Scientist: What surface of the target, a mycoredoxin from Actinomycetota, does this 70-residue minibinder cover?

The target sequence is: MRLAGDMSAFTMYTTPWCGFCFRLKGQLKREKIDFDEVNIEAQPDAAELVAKINNGNQTVPTLVFSDGSSMTNPSVREVTAKLATL

The starting binder is: GTIYIEFEDLEFDTKEAAIRFLKDYLKKILPDVSKYTIYEDPDDDDFVVIQAKKGDTYYNLGAYVKKLNQ

Co-folded model of the target and the binder:
């Protein structure tokens, strides 16, 4: 469990039916990488953010890192490489 | 709705074995399933997913593959 002042390195935006999301989450869990998850179906503001990142498309998974950068549908290797720079 | 079935206690020797297991399990729980999507990557074979829809419900099944160089 993460403390209130202990922000995760990134937030993953998902939908429940997103197969790519489920796959990436399983890979990250295996690597023991923690993250916050936001279901964009349940939060319209999050869906709007994801669309702004992705040229109007609500493409998931979309990851937003603590440095403000984002990645859309990355591989687990791309995520771990990014985390090494933070 | 959405249903997730993750086979956390199993590791398959190959991606092909994992996919076969997931297909067999999917047919067991959804005998009349005719369409599904497999989520996997030729260069990244440590977790594979099969997804099917029945009515308004999505079924997501996931299986881990052993990393051969460990």
């Amino acid at each position: 469990m993460r403390l209130a002042g202990d922000m995760s390195a990134f937030t993953m935006y998902t939908t429940p039916w997103c197969g790519f999301c489920f796959r990436l989450k399983g890979q990250l869990k295996r690597e023991k990488i923690d993250f916050d998850e936001v279901n964009i179906e349940a939060q319209p503001d999050a869906a709007e953010l994801v669309a702004k990142i992705n040229n109007g498309n609500q493409t998931v998974p979309t990851l937003v890192f603590s440095d403000g950068s984002s990645m859309t549908n990355p591989s687990v290797r791309e995520v771990t490489a990014k985390l090494a720079t933070l | 709705g959405t249903i997730y079935i993750e086979f956390e206690d199993l590791e398959f020797d190959t991606k092909e074995a994992a996919i076969r297991f997931l297909k067999d399990y999917l047919k067991k729980i959804l005998p009349d399933v005719s369409k599904y999507t497999i989520y996997e990557d030729p260069d990244d074979d440590d977790f594979v997913v099969i997804q099917a829809k029945k009515g308004d419900t999505y079924y997501n099944l996931g299986a881990y593959v052993k990393k051969l160089n460990q």

Colleague: It covers the target's Pro16 to Cys18 loop and the following helix, from Gly19, Phe20 and Phe22 along to the charged Arg23, Lys29, Arg30 and Glu31, and reaches toward Val76 and Arg77. All structures and binding outcomes here are computed, not measured.

Scientist: What happens with the binder substitution Tyr4 to Asn, in the first strand?

Colleague: The predicted effect is positive, so this becomes the baseline, the design that further steps build on and are compared with. Tyrosine lies against target Phe22 and hydrogen-bonds to the backbone of target Pro16. Asparagine keeps the Phe22 contact, while binder Thr2 takes over the bond. A smaller side chain may let the strand settle more comfortably.

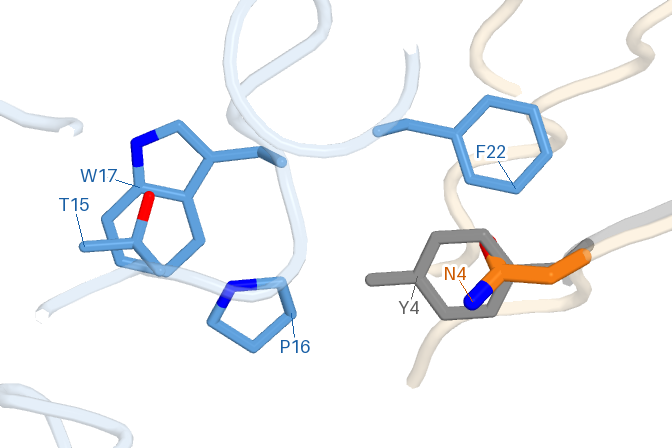
Tyr4 to Asn, with the old side chain gray, the new one orange, and target Thr15, Pro16, Trp17 and Phe22 blue. These views use one predicted model apiece and draw its polar contacts as dashes; some don't hold up in repeat predictions, and the text doesn't count them.

Scientist: And Lys67 to His, in the binder's tail?

Colleague: It is predicted to be neutral, and lysine stays. Both residues rest against target Arg30, but histidine trades the salt bridge with target Glu31 for a hydrogen bond to Arg30, perhaps an even exchange.

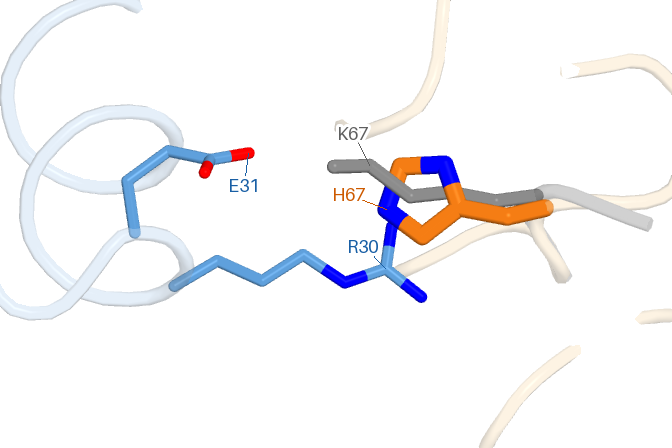
Lys67 to His beside target Arg30 and Glu31.

Scientist: What about Tyr39 to Ile, Asp45 to Pro and Lys67 to Arg together?

Colleague: That is a predicted gain, and all three carry forward. In the second strand, Ile39 covers target Gly19 and Phe20 as tyrosine does, and adds target Arg23, which also forms a salt bridge with binder Asp41. Loop position 45 has no lasting contact either way. Arg67 keeps the bridge to target Glu31, though it sits near the like charge of target Arg30. Some backbone hydrogen bonds disappear, and no single substitution can take the credit.

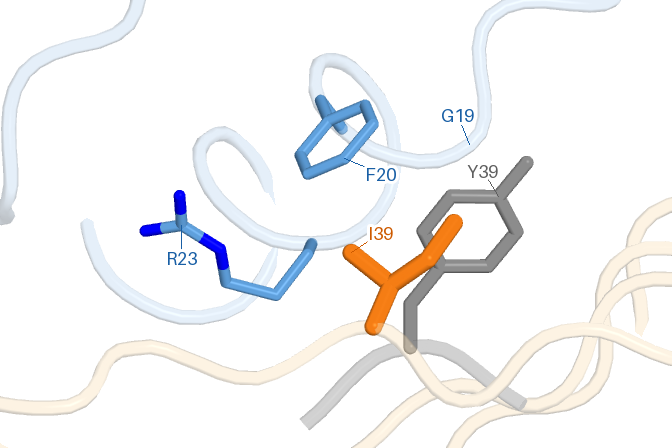
Tyr39 to Ile with target Gly19, Phe20 and Arg23.

Scientist: How does Thr2 to Ala fare, in the first strand?

Colleague: There is no predicted gain or loss, so the baseline stands. Alanine keeps the contact with target Pro16 and touches target Trp17, while binder Asn4 and Asn60 gain bonds to that loop's backbone. The threonine hydroxyl seems dispensable.

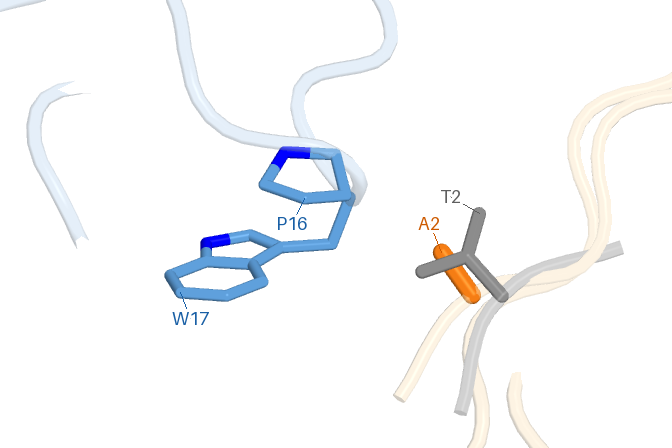
Thr2 to Ala beside target Pro16 and Trp17.

Scientist: And Glu40 to Tyr, in the loop after the second strand?

Colleague: This step is predicted to be beneficial and joins the baseline. Either residue only grazes target Arg23. Binder Asp41 loses its salt bridge to that arginine, and binder Asp44 loses contact with target Val76, so the contacts do not explain the gain.

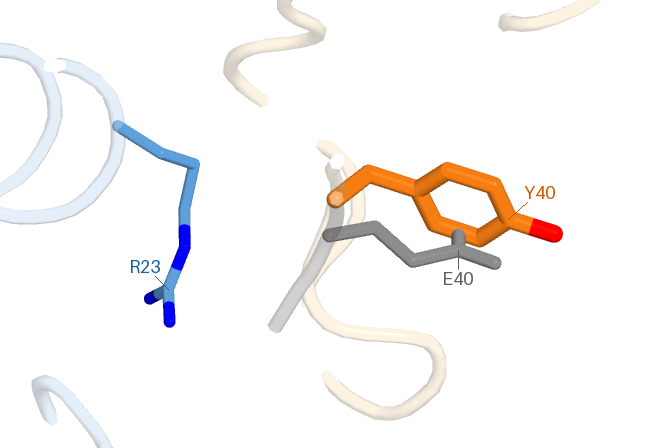
Glu40 to Tyr near target Arg23.

Scientist: What does Ile3 to Lys do, in the first strand?

Colleague: It brings a large predicted loss and is dropped. Neither residue holds a contact with the target, and new contacts from binder Asp44 and Phe47 to target Gln27 do not account for it. Isoleucine may support the binder's own fold in a way that charged lysine cannot.

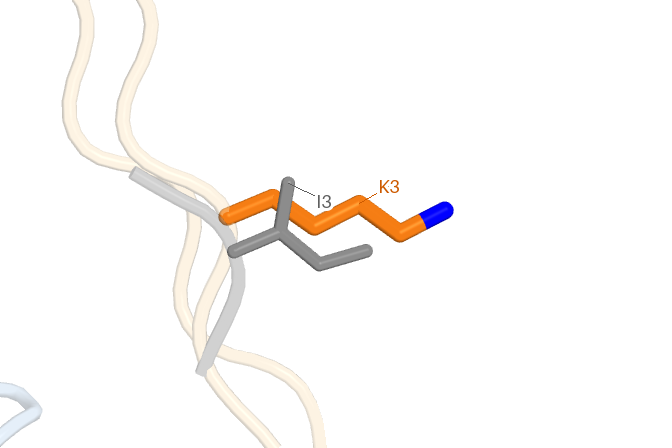
Ile3 to Lys, with no target residue close enough to be drawn.

Scientist: Suppose Thr2 to Ala comes with Lys15 to Ala and Val48 to Pro?

Colleague: The predicted effect is positive, and the baseline takes all three. Ala2 touches target Pro16 and Trp17, as threonine does by now. Binder position 15, in the helix, stays off the target, while Pro48 brushes target Arg23, where valine has no stable contact. Nearby, binder Asp44 and Asp46 shift their backbone hydrogen bonding toward Arg23. Proline might help shape that loop, but its contribution is not isolated.

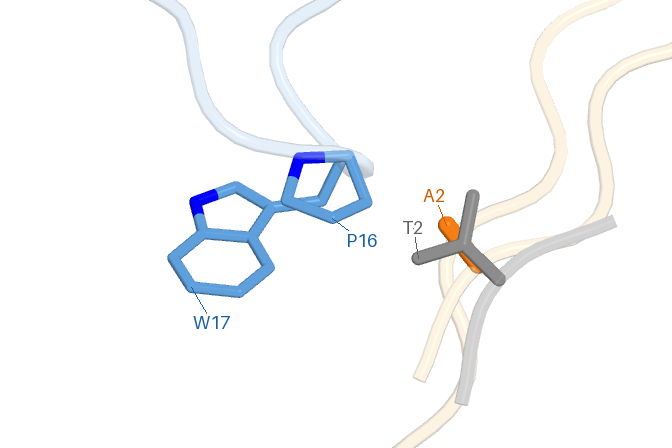
Thr2 to Ala against target Pro16 and Trp17.

Scientist: What of Gln51 to Leu, Tyr58 to Trp and Asn60 to Tyr, across the third and fourth strands?

Colleague: Together they are predicted to be strongly deleterious, and none is kept. Leucine cannot make glutamine's hydrogen bond to the backbone of target Trp17, and Trp58 hardly reaches that residue, which Tyr58 lies against. Tyr60 touches more of the target than asparagine does, adding Cys18 and Gly19, yet binder Asn4 loses its bond to target Pro16. This target loop may need well-placed polar partners more than bulk.

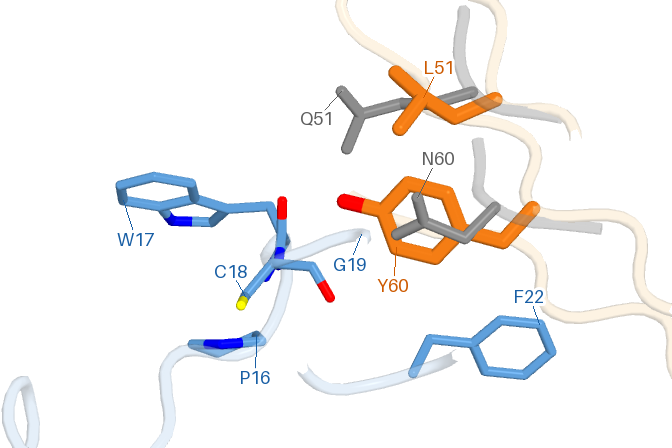
Asn60 to Tyr and Gln51 to Leu with target Pro16, Trp17, Cys18, Gly19 and Phe22.

Scientist: And the loop substitution Asp46 to Met?

Colleague: A predicted loss, so aspartate remains. It has a salt bridge with target Arg30 and backbone hydrogen bonds with target Arg23 and Gln27. Methionine merely leans on Gln27 and Arg30, which suggests that nonpolar contact is a poor replacement on this charged patch.

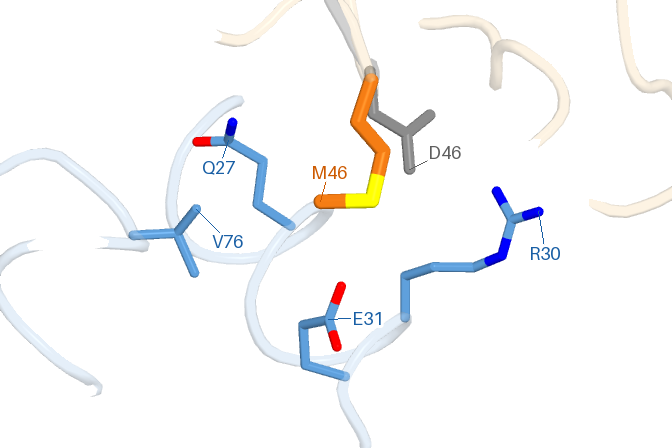
Asp46 to Met among target Gln27, Arg30, Glu31 and Val76.

Scientist: How about Ile39 to Met, with Asp43 to Ile and Asp44 to Glu in the adjoining loop?

Colleague: The predicted effect is negative, and the baseline holds. Met39 swaps packing against target Arg23 for a backbone hydrogen bond, and position 43 still only skims target Arg77. The longer Glu44 reaches target Val76 and Arg77, but binder Asp46 loses its backbone bonds and its packing against target Arg30. The extra reach may displace the loop, though the three effects cannot be separated.

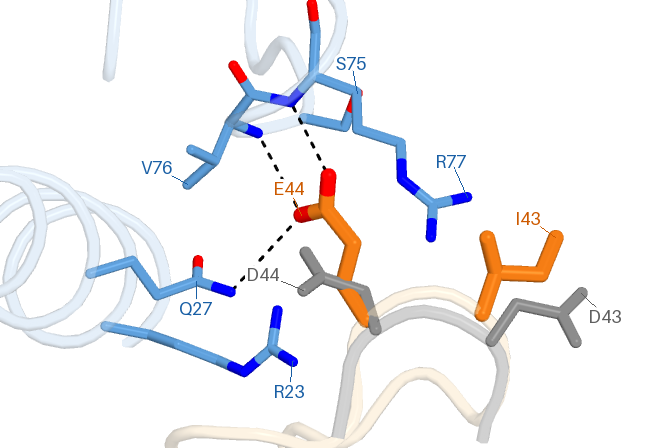
Asp44 to Glu and Asp43 to Ile with target Arg23, Gln27, Val76 and Arg77.

Scientist: What follows from Asn4 to Gly, Glu6 to Ile and Tyr64 to Gln?

Colleague: This set is predicted to be deleterious and is left behind. In the first strand, Gly4 gives up the bond to target Pro16, and Ile6 exchanges a salt bridge with target Lys29 for contact with target Phe22. In the tail, Gln64 bonds to target Arg30 but loses tyrosine's packing and backbone bond at target Gly26. Any of these could contribute, as could glycine's flexibility in a strand.

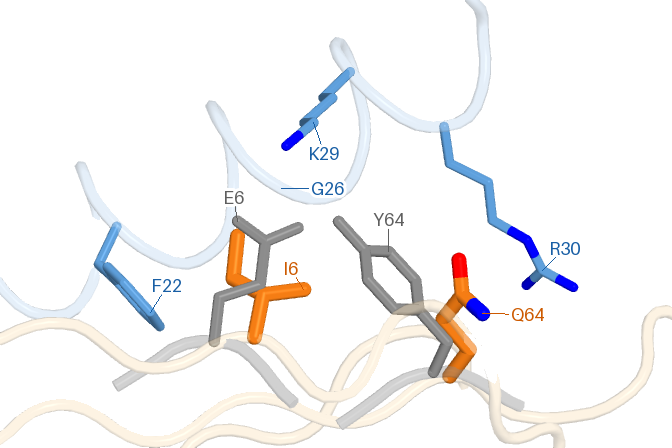
Tyr64 to Gln and Glu6 to Ile with target Phe22, Gly26, Lys29 and Arg30.

Scientist: And Asp43 to Trp alone?

Colleague: The predicted effect is neutral, and it is not adopted. Both side chains scarcely meet target Arg77, so this loop position probably lies too far out for its size or charge to matter much.

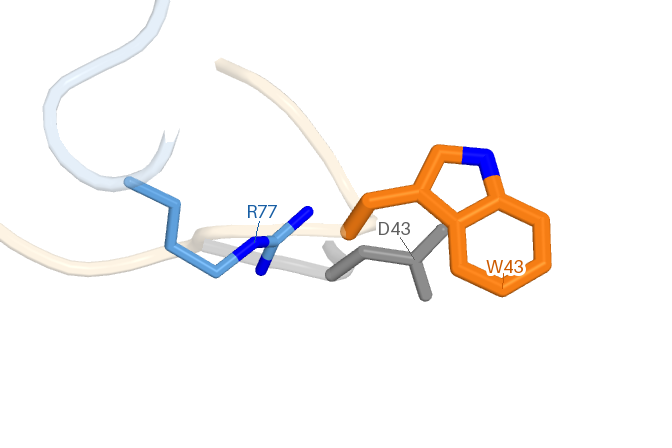
Asp43 to Trp near target Arg77.

Scientist: Further along that loop, what about Phe47 to Trp?

Colleague: That gives a predicted loss, so phenylalanine stays. It sits against target Phe22, Arg23 and Gly26. Tryptophan keeps those partners, adds target Gln27 and bonds to the Phe22 backbone, but binder Glu6 and Tyr64 lose packing against target Lys29 and Gly26, respectively. The larger ring may crowd its neighbours.

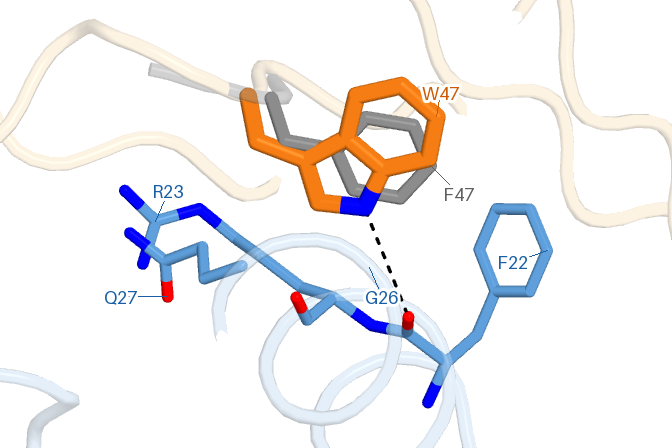
Phe47 to Trp against target Phe22, Arg23, Gly26 and Gln27.

Scientist: What does Leu61 to Phe do, in the fourth strand?

Colleague: It is predicted to be neutral, leaving the baseline alone. Both residues are hydrophobic and only graze target Phe22, so the ring apparently offers nothing new.

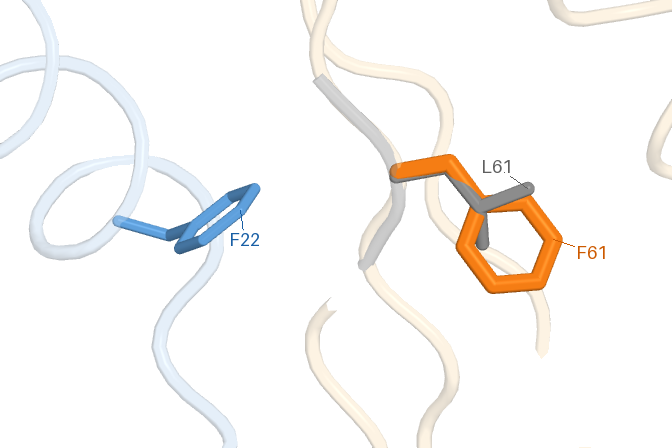
Leu61 to Phe near target Phe22.

Scientist: And Ala2 to Arg?

Colleague: Its predicted effect is negative, and alanine is retained. Arginine keeps the contact with target Pro16 but loses target Trp17. Since threonine and alanine perform alike, this nonpolar spot seems to prefer a compact residue to a long, charged one.

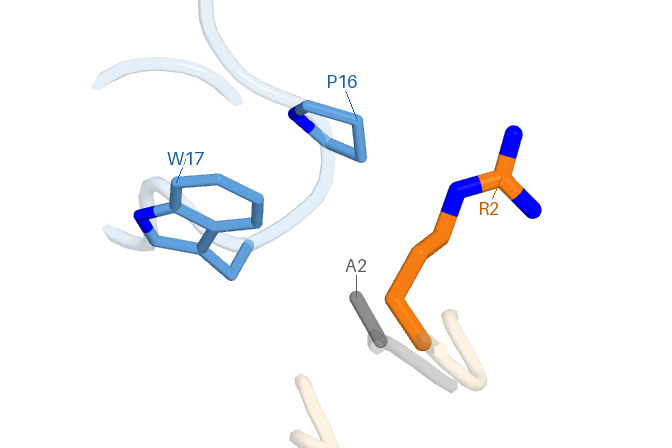
Ala2 to Arg beside target Pro16 and Trp17.

Scientist: How does Lys53 to Arg fare, in the third strand?

Colleague: No predicted gain or loss results, and lysine stays. The charge is conserved, and neither side chain engages the target consistently.

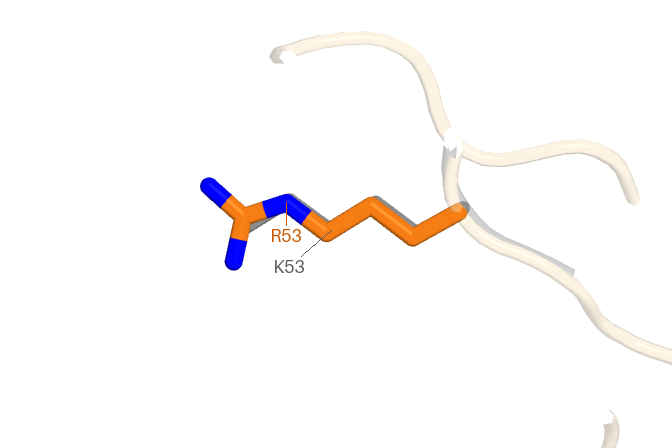
Lys53 to Arg, with no target residue near enough to show.

Scientist: What about Glu6 to Leu?

Colleague: This step is predicted to be neutral, so glutamate remains. Leucine gives up the salt bridge with target Lys29 and lies against target Phe22 instead, which may compensate. That hints that the similar Ile6 is not the main problem in the earlier combination.

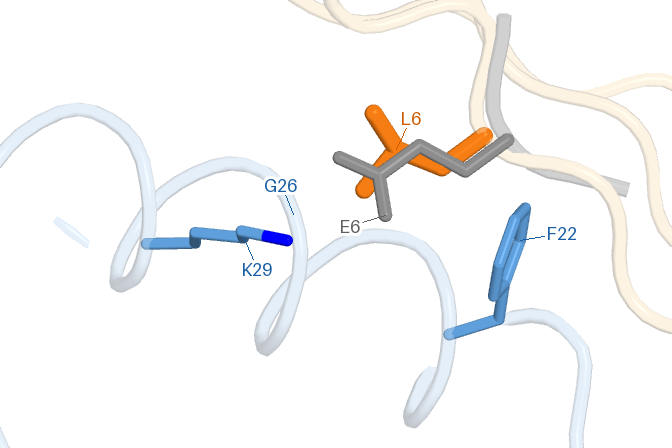
Glu6 to Leu with target Phe22, Gly26 and Lys29.

Scientist: And Gln51 to Met?

Colleague: The predicted loss is large, and glutamine is kept. The variant cannot be placed reliably on the target, so its contacts are unknown. Like leucine, methionine lacks the amide that bonds to the backbone of target Trp17, which suggests that this bond helps position the binder.

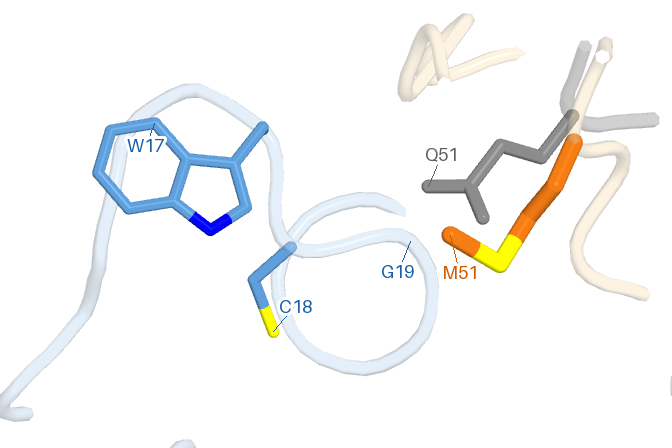
Gln51 to Met, laid onto the earlier design's pose, with target Trp17, Cys18 and Gly19.

Scientist: What happens with Gly62 to Arg, in the fourth strand?

Colleague: It is predicted to be strongly deleterious and is discarded. Glycine hardly touches target Phe22, whereas arginine bonds to its backbone and presses against it and target Gly26. Meanwhile, binder Glu11 loses its salt bridge with target Arg30, and binder Glu6 and Ile39 lose packing. There may be too little room for so long a side chain.

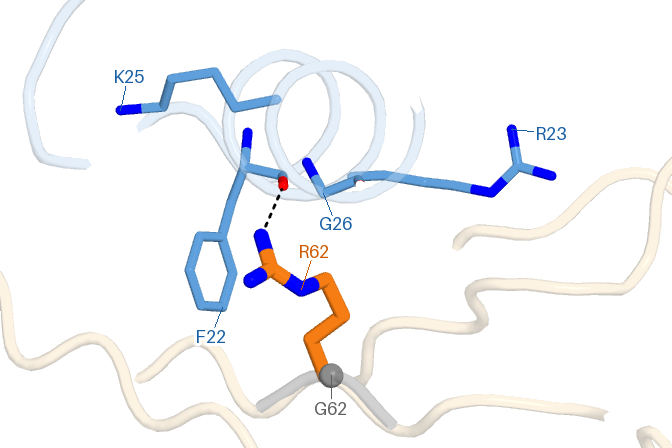
Gly62 to Arg with target Phe22, Arg23, Lys25 and Gly26.

Scientist: Which design is best overall?

Colleague: It is the current baseline: GAINIEFEDLEFDTAEAAIRFLKDYLKKILPDVSKYTIIYDPDDPDFPVIQAKKGDTYYNLGAYVKRLNQ

It carries Thr2 to Ala, Tyr4 to Asn, Lys15 to Ala, Tyr39 to Ile, Glu40 to Tyr, Asp45 to Pro, Val48 to Pro and Lys67 to Arg. The predicted gain over the start is large, and the interface is modelled with confidence.

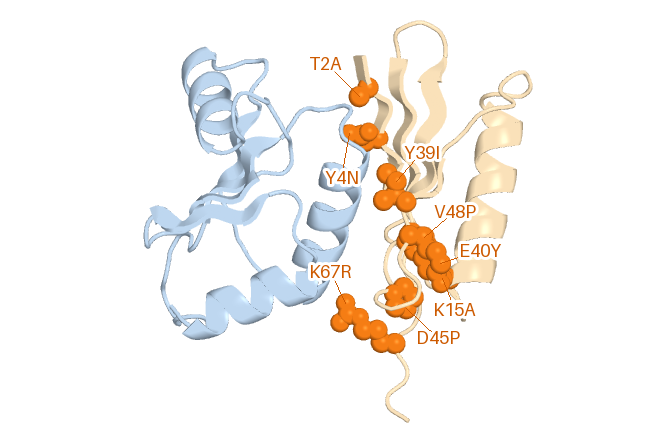
The whole final complex, with the target pale blue, the binder pale orange and side chains that differ from the start as orange spheres.

Scientist: So what does this target want from a binder?

Colleague: At the target's Pro16 and Trp17, the predictions favor amides that bond to the backbone, most clearly binder Gln51, alongside Asn4 and Asn60, with a compact residue at position 2. Over the target helix, they favor fitted hydrophobic packing, supplied by binder Ile39, Phe47 and Val49. At the charged end, they favor binder Asp46 against target Arg30, which binder Glu11 and Tyr64 also contact, while the salt bridges from binder positions 6 and 67 appear exchangeable.

They disfavor replacing the binder's Gln51 or Asp46 with nonpolar residues, enlarging Phe47, putting arginine at 2 or 62, or putting lysine at 3, even though that position has no lasting target contact. Added contacts tend to bring no predicted gain when they displace existing ones.